Side-chain chemistry of a minibinder against a Roseivivax DUF6455 protein

The starting design, a helical minibinder of 93 residues, sat with its second and third helices against the target, a DUF6455 domain-containing protein from Roseivivax. All structures and binding outcomes described here were computed rather than measured.

Target sequence: MVSRKIRDKHETLVSRMADTLGLDLEELGQRGLFPSAERDDAILSCLGCTQLGSCEAFLLDTVAADAAPPYCRNAERFATLSDKAR

Starting binder: MSELSEEEEKELAAFGGAAYILKNGPKEEREDLYEDIEEEGEEEIYDFMAEFFDSLPPKEQEEIIEKVEEILKKIRSSGSLIDAFKLIEKELN

The binder's acidic second helix followed the target's basic N-terminal stretch, including Arg4, Lys5 and Lys9. From the third helix, Phe48 and Phe52 covered target Leu44 and Leu47, while binder Tyr20 and Glu60 both reached target Arg73. Each round mutated the template, the best binder up to that point, which was replaced only when predicted binding improved.

Predicted affinity following D32L was maintained, and the template was unchanged. On the second helix, leucine rested against target Lys5 and Ile6 as aspartate had, but gave up the salt bridge to Lys9. Binder Glu29 took over that pairing, which may have offset the loss.

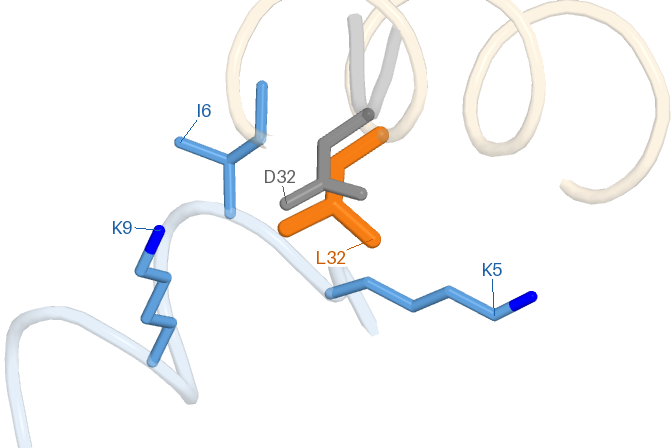
D32L beside target Lys5, Ile6 and Lys9, with the old side chain gray, the new one orange and target residues blue. In every panel, a dashed line is a polar contact in that particular model; a bond that most other predictions lack is treated as absent in the text.

The outcome of D36I/E40W was a large loss of predicted binding. Both second-helix acids had hydrogen-bonded to the target backbone between Ser3 and Ile6, and Glu40 had also paired with target Arg4. Isoleucine met only target Val2, and tryptophan found no lasting partner. Hydrophobic groups probably served this polar stretch poorly, although the mutations were not separated.

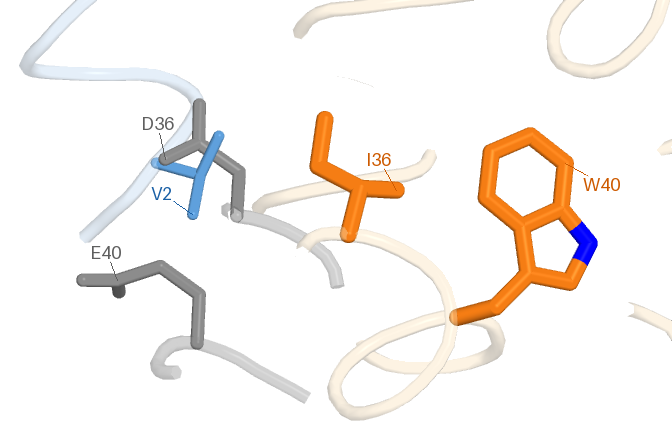
D36I/E40W near target Val2, with the old binder superimposed on the new pose.

E60K, as modelled, was a loss for binding. The fourth helix lost its salt bridge to target Arg73, and binder Tyr20 lost its hydrogen bond to the same residue. Lysine, positive like arginine, was presumably unable to hold it in place.

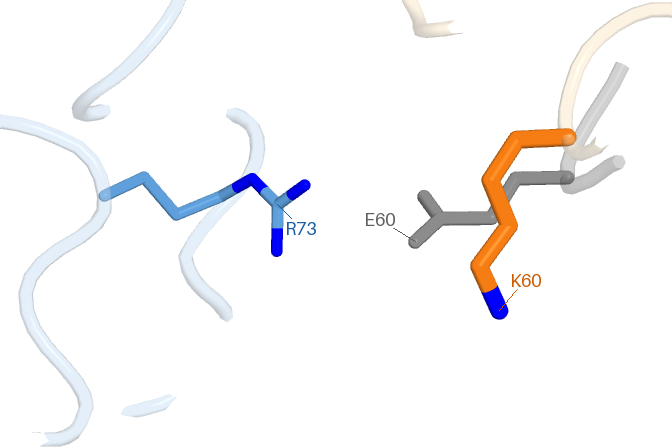
E60K beside target Arg73.

Following E29F/L33M/L56Q, the complex was predicted to be far less stable. In the template, Glu29 hydrogen-bonded to target His10, Leu33 lay against target Ile6, and the loop residue Leu56 grazed target Arg73. The variant could not be placed reliably, so no new contacts could explain the decline.

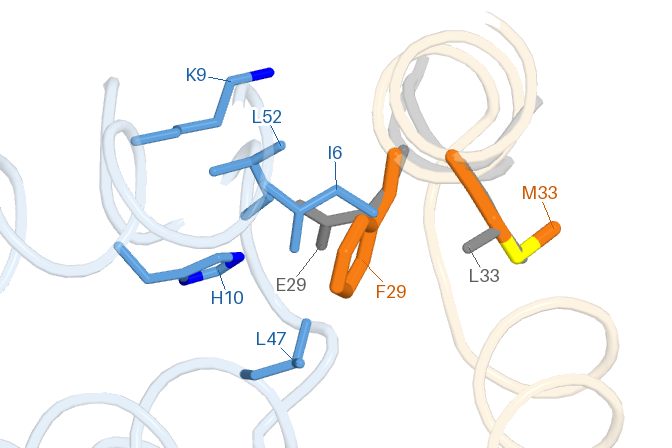
E29F/L33M overlaid on the earlier pose, near target Ile6, Lys9 and His10.

Computed affinity increased with I45V, and this variant became the template. Neither isoleucine nor the smaller valine at this third-helix position held a contact with the target. Elsewhere, binder Glu51 gained a salt bridge to target Arg7, and binder Glu35 settled against target Lys5. A shift in helix packing may have been responsible, but the contacts offered no direct explanation.

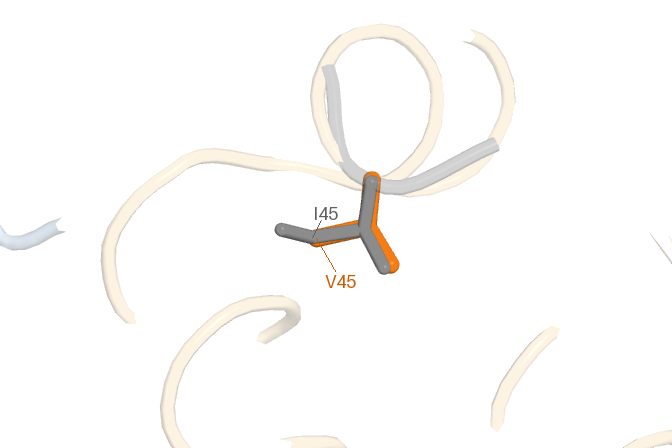
I45V, with no target residue near enough to be drawn.

Y20H brought no real change in predicted binding and was not retained. On the first helix, histidine preserved tyrosine's packing and backbone hydrogen bond at target Gly48, though not its contact with Thr50. A smaller ring that could still donate a hydrogen bond apparently sufficed.

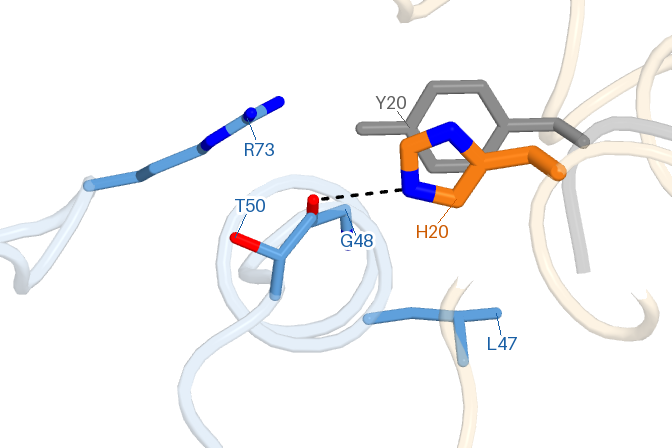
Y20H among target Leu47, Gly48, Thr50 and Arg73.

Judged by the prediction, N24G/E29R/E35R was a severe loss, leaving no dependable binding arrangement. Binder Asn24 had only brushed target Thr50, whereas Glu29 and Glu35 had engaged target His10 and Lys5. Two arginines facing a basic surface could have been repelled, and glycine could have loosened the first helix.

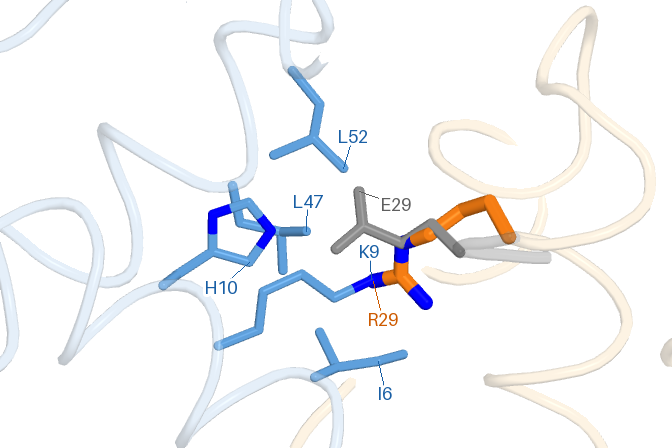
E29R overlaid on the earlier pose, near target Lys9, His10 and Leu52.

After E29S/E60Q, the modelled complex was much less stable. Serine scarcely reached target His10, to which glutamate had hydrogen-bonded, and neutral glutamine kept only a glancing contact with target Arg73 in place of the salt bridge. Either loss could have contributed.

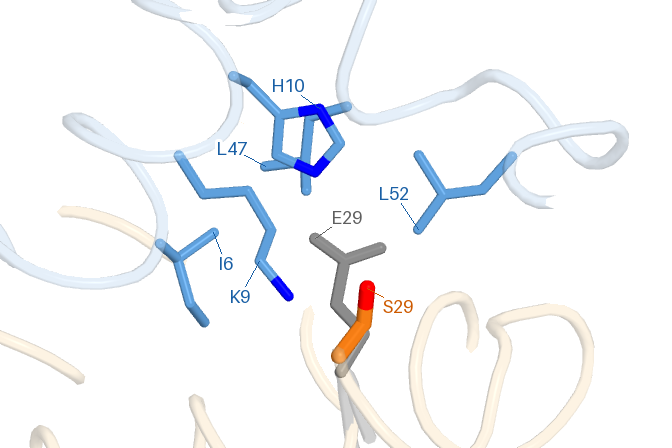
E29S facing target Ile6, His10 and Leu52.

Expected affinity decreased following E29H alone. Histidine still hydrogen-bonded to target His10, but packed against Ile6 instead of His10. Keeping that bond was evidently not enough; the missing negative charge or the different fit of a rigid ring may have mattered.

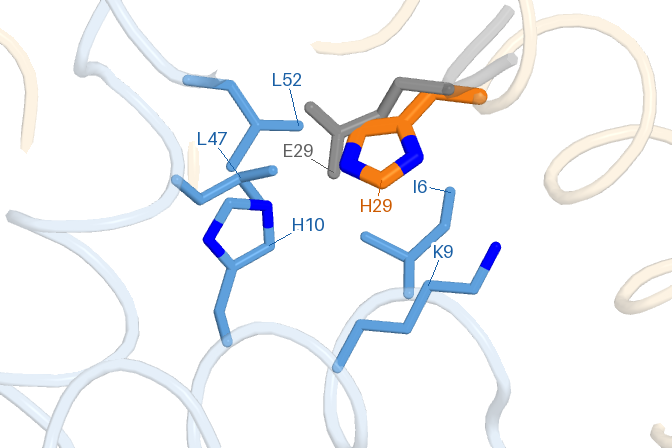
E29H beside target Ile6, Lys9 and His10.

The result of L33N/E60F was a steep fall in predicted binding, with no trustworthy placement of the binder. Leu33 had supplied a hydrophobic partner for target Ile6, and Glu60 a countercharge for target Arg73. A polar amide and an uncharged ring seemed ill suited to those respective roles.

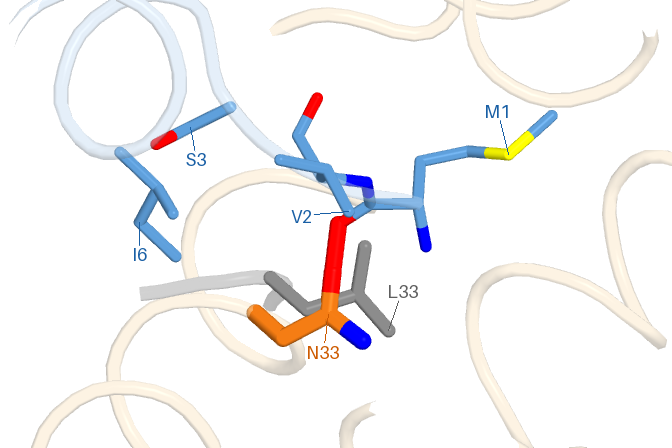
L33N near target Met1, Val2, Ser3 and Ile6.

E60I/A84F amounted to a large loss in computed binding. Isoleucine merely skimmed target Arg73, where glutamate had formed a salt bridge, while position 84 on the fifth helix had no stable target contact before or after. The missing charge pair was a plausible cause, though phenylalanine might also have disturbed the binder's fold.

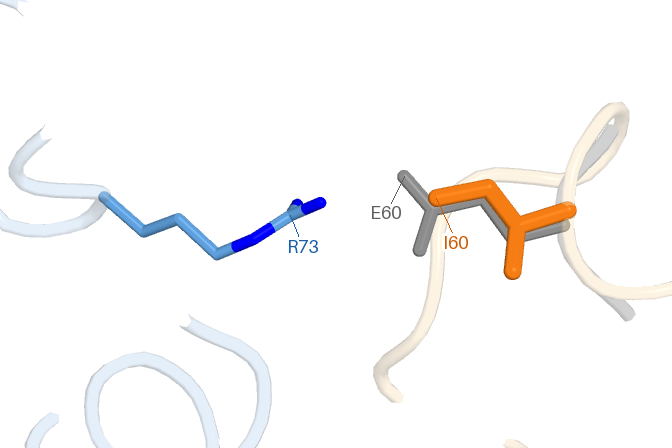
E60I next to target Arg73.

With N24D/F52D, the predicted complex was far less stable and its geometry uncertain. Binder Asn24 had been marginal at target Thr50, but Phe52 had covered target Leu44, Leu47 and Gly48. Burying a short, charged aspartate on that nonpolar patch would probably be costly.

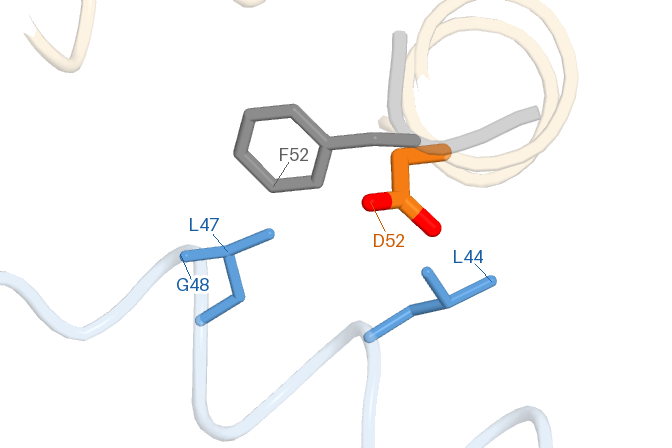
F52D overlaid on the earlier pose, beside target Leu44, Leu47 and Gly48.

Modelled affinity dropped sharply following Y20L/D36S. Leucine, whose side chain cannot hydrogen-bond, lost tyrosine's hold on target Gly48 and Thr50. Serine hardly touched target Lys5 and Ile6, whose backbone aspartate had bound. Removing backbone hydrogen bonds at two separate sites likely outweighed the new ones made by binder Glu40.

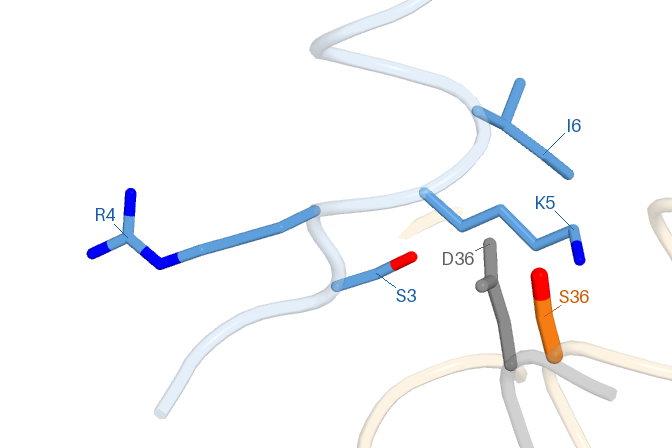
D36S beside target Ser3, Arg4, Lys5 and Ile6.

The predicted outcome of F52Q/E60F was a major loss of binding. It removed both the ring lying on target Leu44 and Leu47 and the acid paired with target Arg73. No reliable bound structure emerged, and the two effects could not be disentangled.

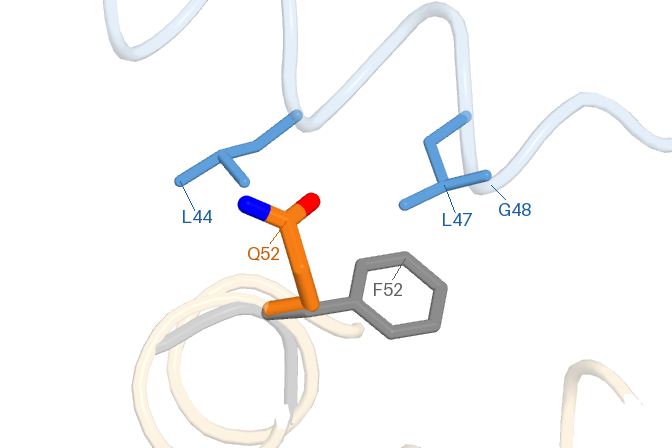
F52Q overlaid on the earlier pose, near target Leu44, Leu47 and Gly48.

By the calculations, P26H/F52Y was a heavy loss for binding, again without a credible pose. The binder's loop residue Pro26 had rested on target Leu52, and Phe52 on the patch around target Leu47. Histidine may have reshaped the loop, or tyrosine's hydroxyl may have fitted the nonpolar patch badly.

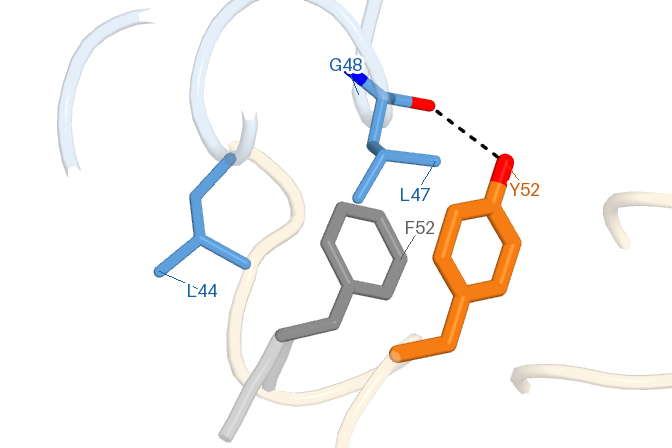
F52Y with target Leu44, Leu47 and Gly48.

Following D32L/S55A/E60S, the computed complex was less stable. Leu32 still met target Lys5 and Ile6 without the bridge to Lys9, and Ala55 on the third helix kept serine's contact with target Leu44. Ser60, however, only grazed target Arg73. Since D32L alone had been neutral earlier, the broken Arg73 salt bridge was the likeliest cause.

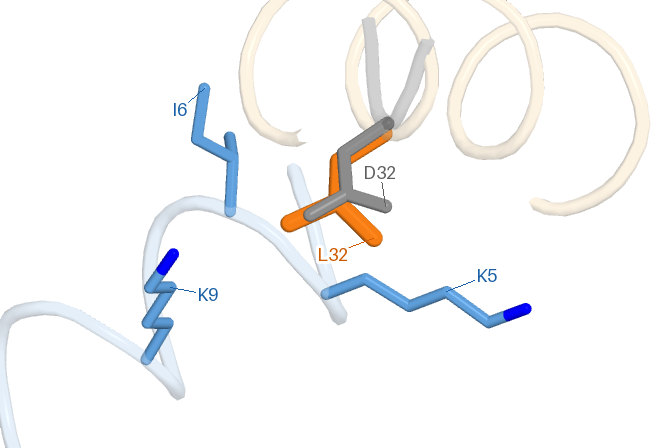
D32L facing target Lys5, Ile6 and Lys9.

Predicted affinity rose with E29I/D32L/E51A, and all three mutations joined I45V in the template. Ile29 exchanged the hydrogen bond to target His10 for packing across Lys9, His10 and Leu52. Leu32 stayed against target Lys5 and Ile6, while Ala51 on the third helix largely withdrew from target Leu44. The gain came despite their lost salt bridges to target Lys9 and Arg7, respectively. A branched aliphatic group may have filled the site at position 29 better than glutamate or histidine, but no variant isolated its contribution.

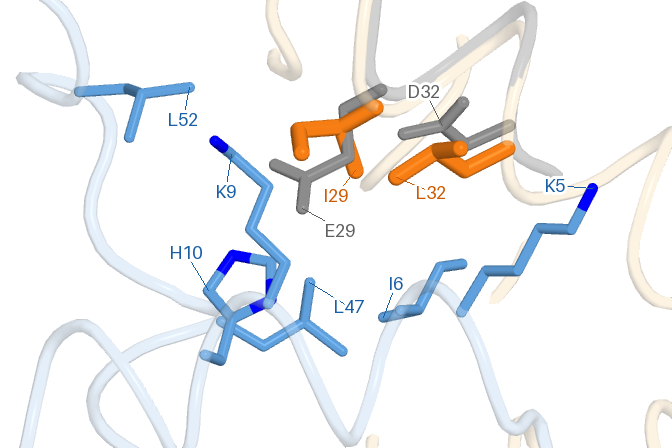
E29I/D32L among target Lys5, Ile6, Lys9, His10 and Leu52.

F52P produced a large loss of expected binding, and the binder's position became uncertain. Proline removed the aromatic surface covering target Leu44, Leu47 and Gly48. Lacking a backbone amide hydrogen, it may also have distorted the third helix.

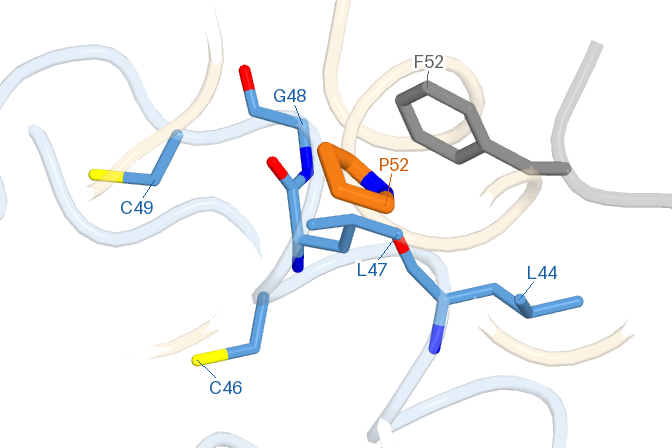
F52P overlaid on the earlier pose, by target Leu44, Leu47 and Gly48.

F48Y/S78K represented a gain in predicted binding and was carried forward. Tyr48 retained phenylalanine's contacts with target Ser3, Arg7 and Leu44, added Val2, and left Met1, Ile6 and Leu47. Position 78, in a binder loop, had no persistent target contact with either side chain. Tyrosine may have suited the partly polar surroundings, but no new hydrogen bond appeared, and an indirect effect of the lysine remained possible.

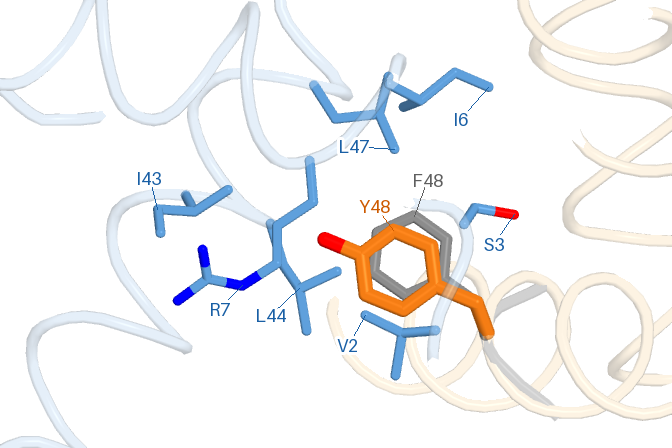
F48Y among target Val2, Ser3, Arg7 and Leu44.

The best design overall thus carried E29I/D32L/I45V/F48Y/E51A/S78K. It had a confidently modelled interface and was predicted to bind far better than the starting design.

Final binder: MSELSEEEEKELAAFGGAAYILKNGPKEIRELLYEDIEEEGEEEVYDYMAAFFDSLPPKEQEEIIEKVEEILKKIRSKGSLIDAFKLIEKELN

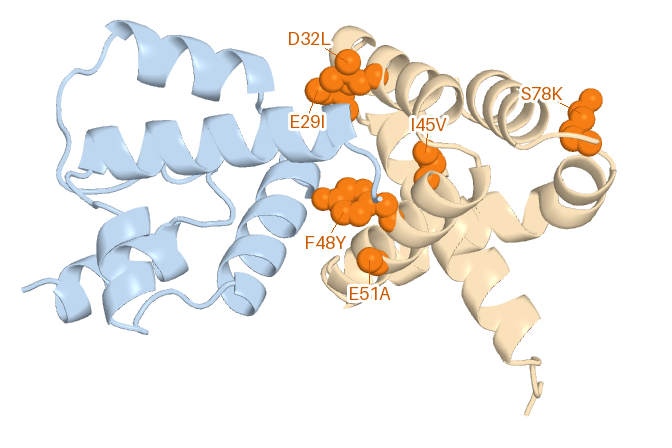
The whole final complex, with the target pale blue, the binder pale orange and side chains that differ from the start as orange spheres.

Taken together, the predictions favored a binder combining acidic anchors with hydrophobic cover. The clearest anchor was Glu60, opposite target Arg73: every variant replacing it fared worse. Phe52 over target Leu44, Leu47 and Gly48 was likewise never replaced without a large loss, although only proline was tested alone. Paired mutations supported keeping binder Asp36 and Glu40 along the target's N-terminal stretch and Leu33 against target Ile6. Binder position 20 accepted either tyrosine or histidine as a hydrogen-bond donor to target Gly48.

The predictions also favored valine at binder position 45, aliphatic residues at 29 and 32 together with Ala51, and Tyr48 together with Lys78. They disfavored histidine at 29, a positive charge at 60 and proline at 52, as well as combinations that put arginines opposite the target's basic helix or stripped away hydrogen bonds to its backbone.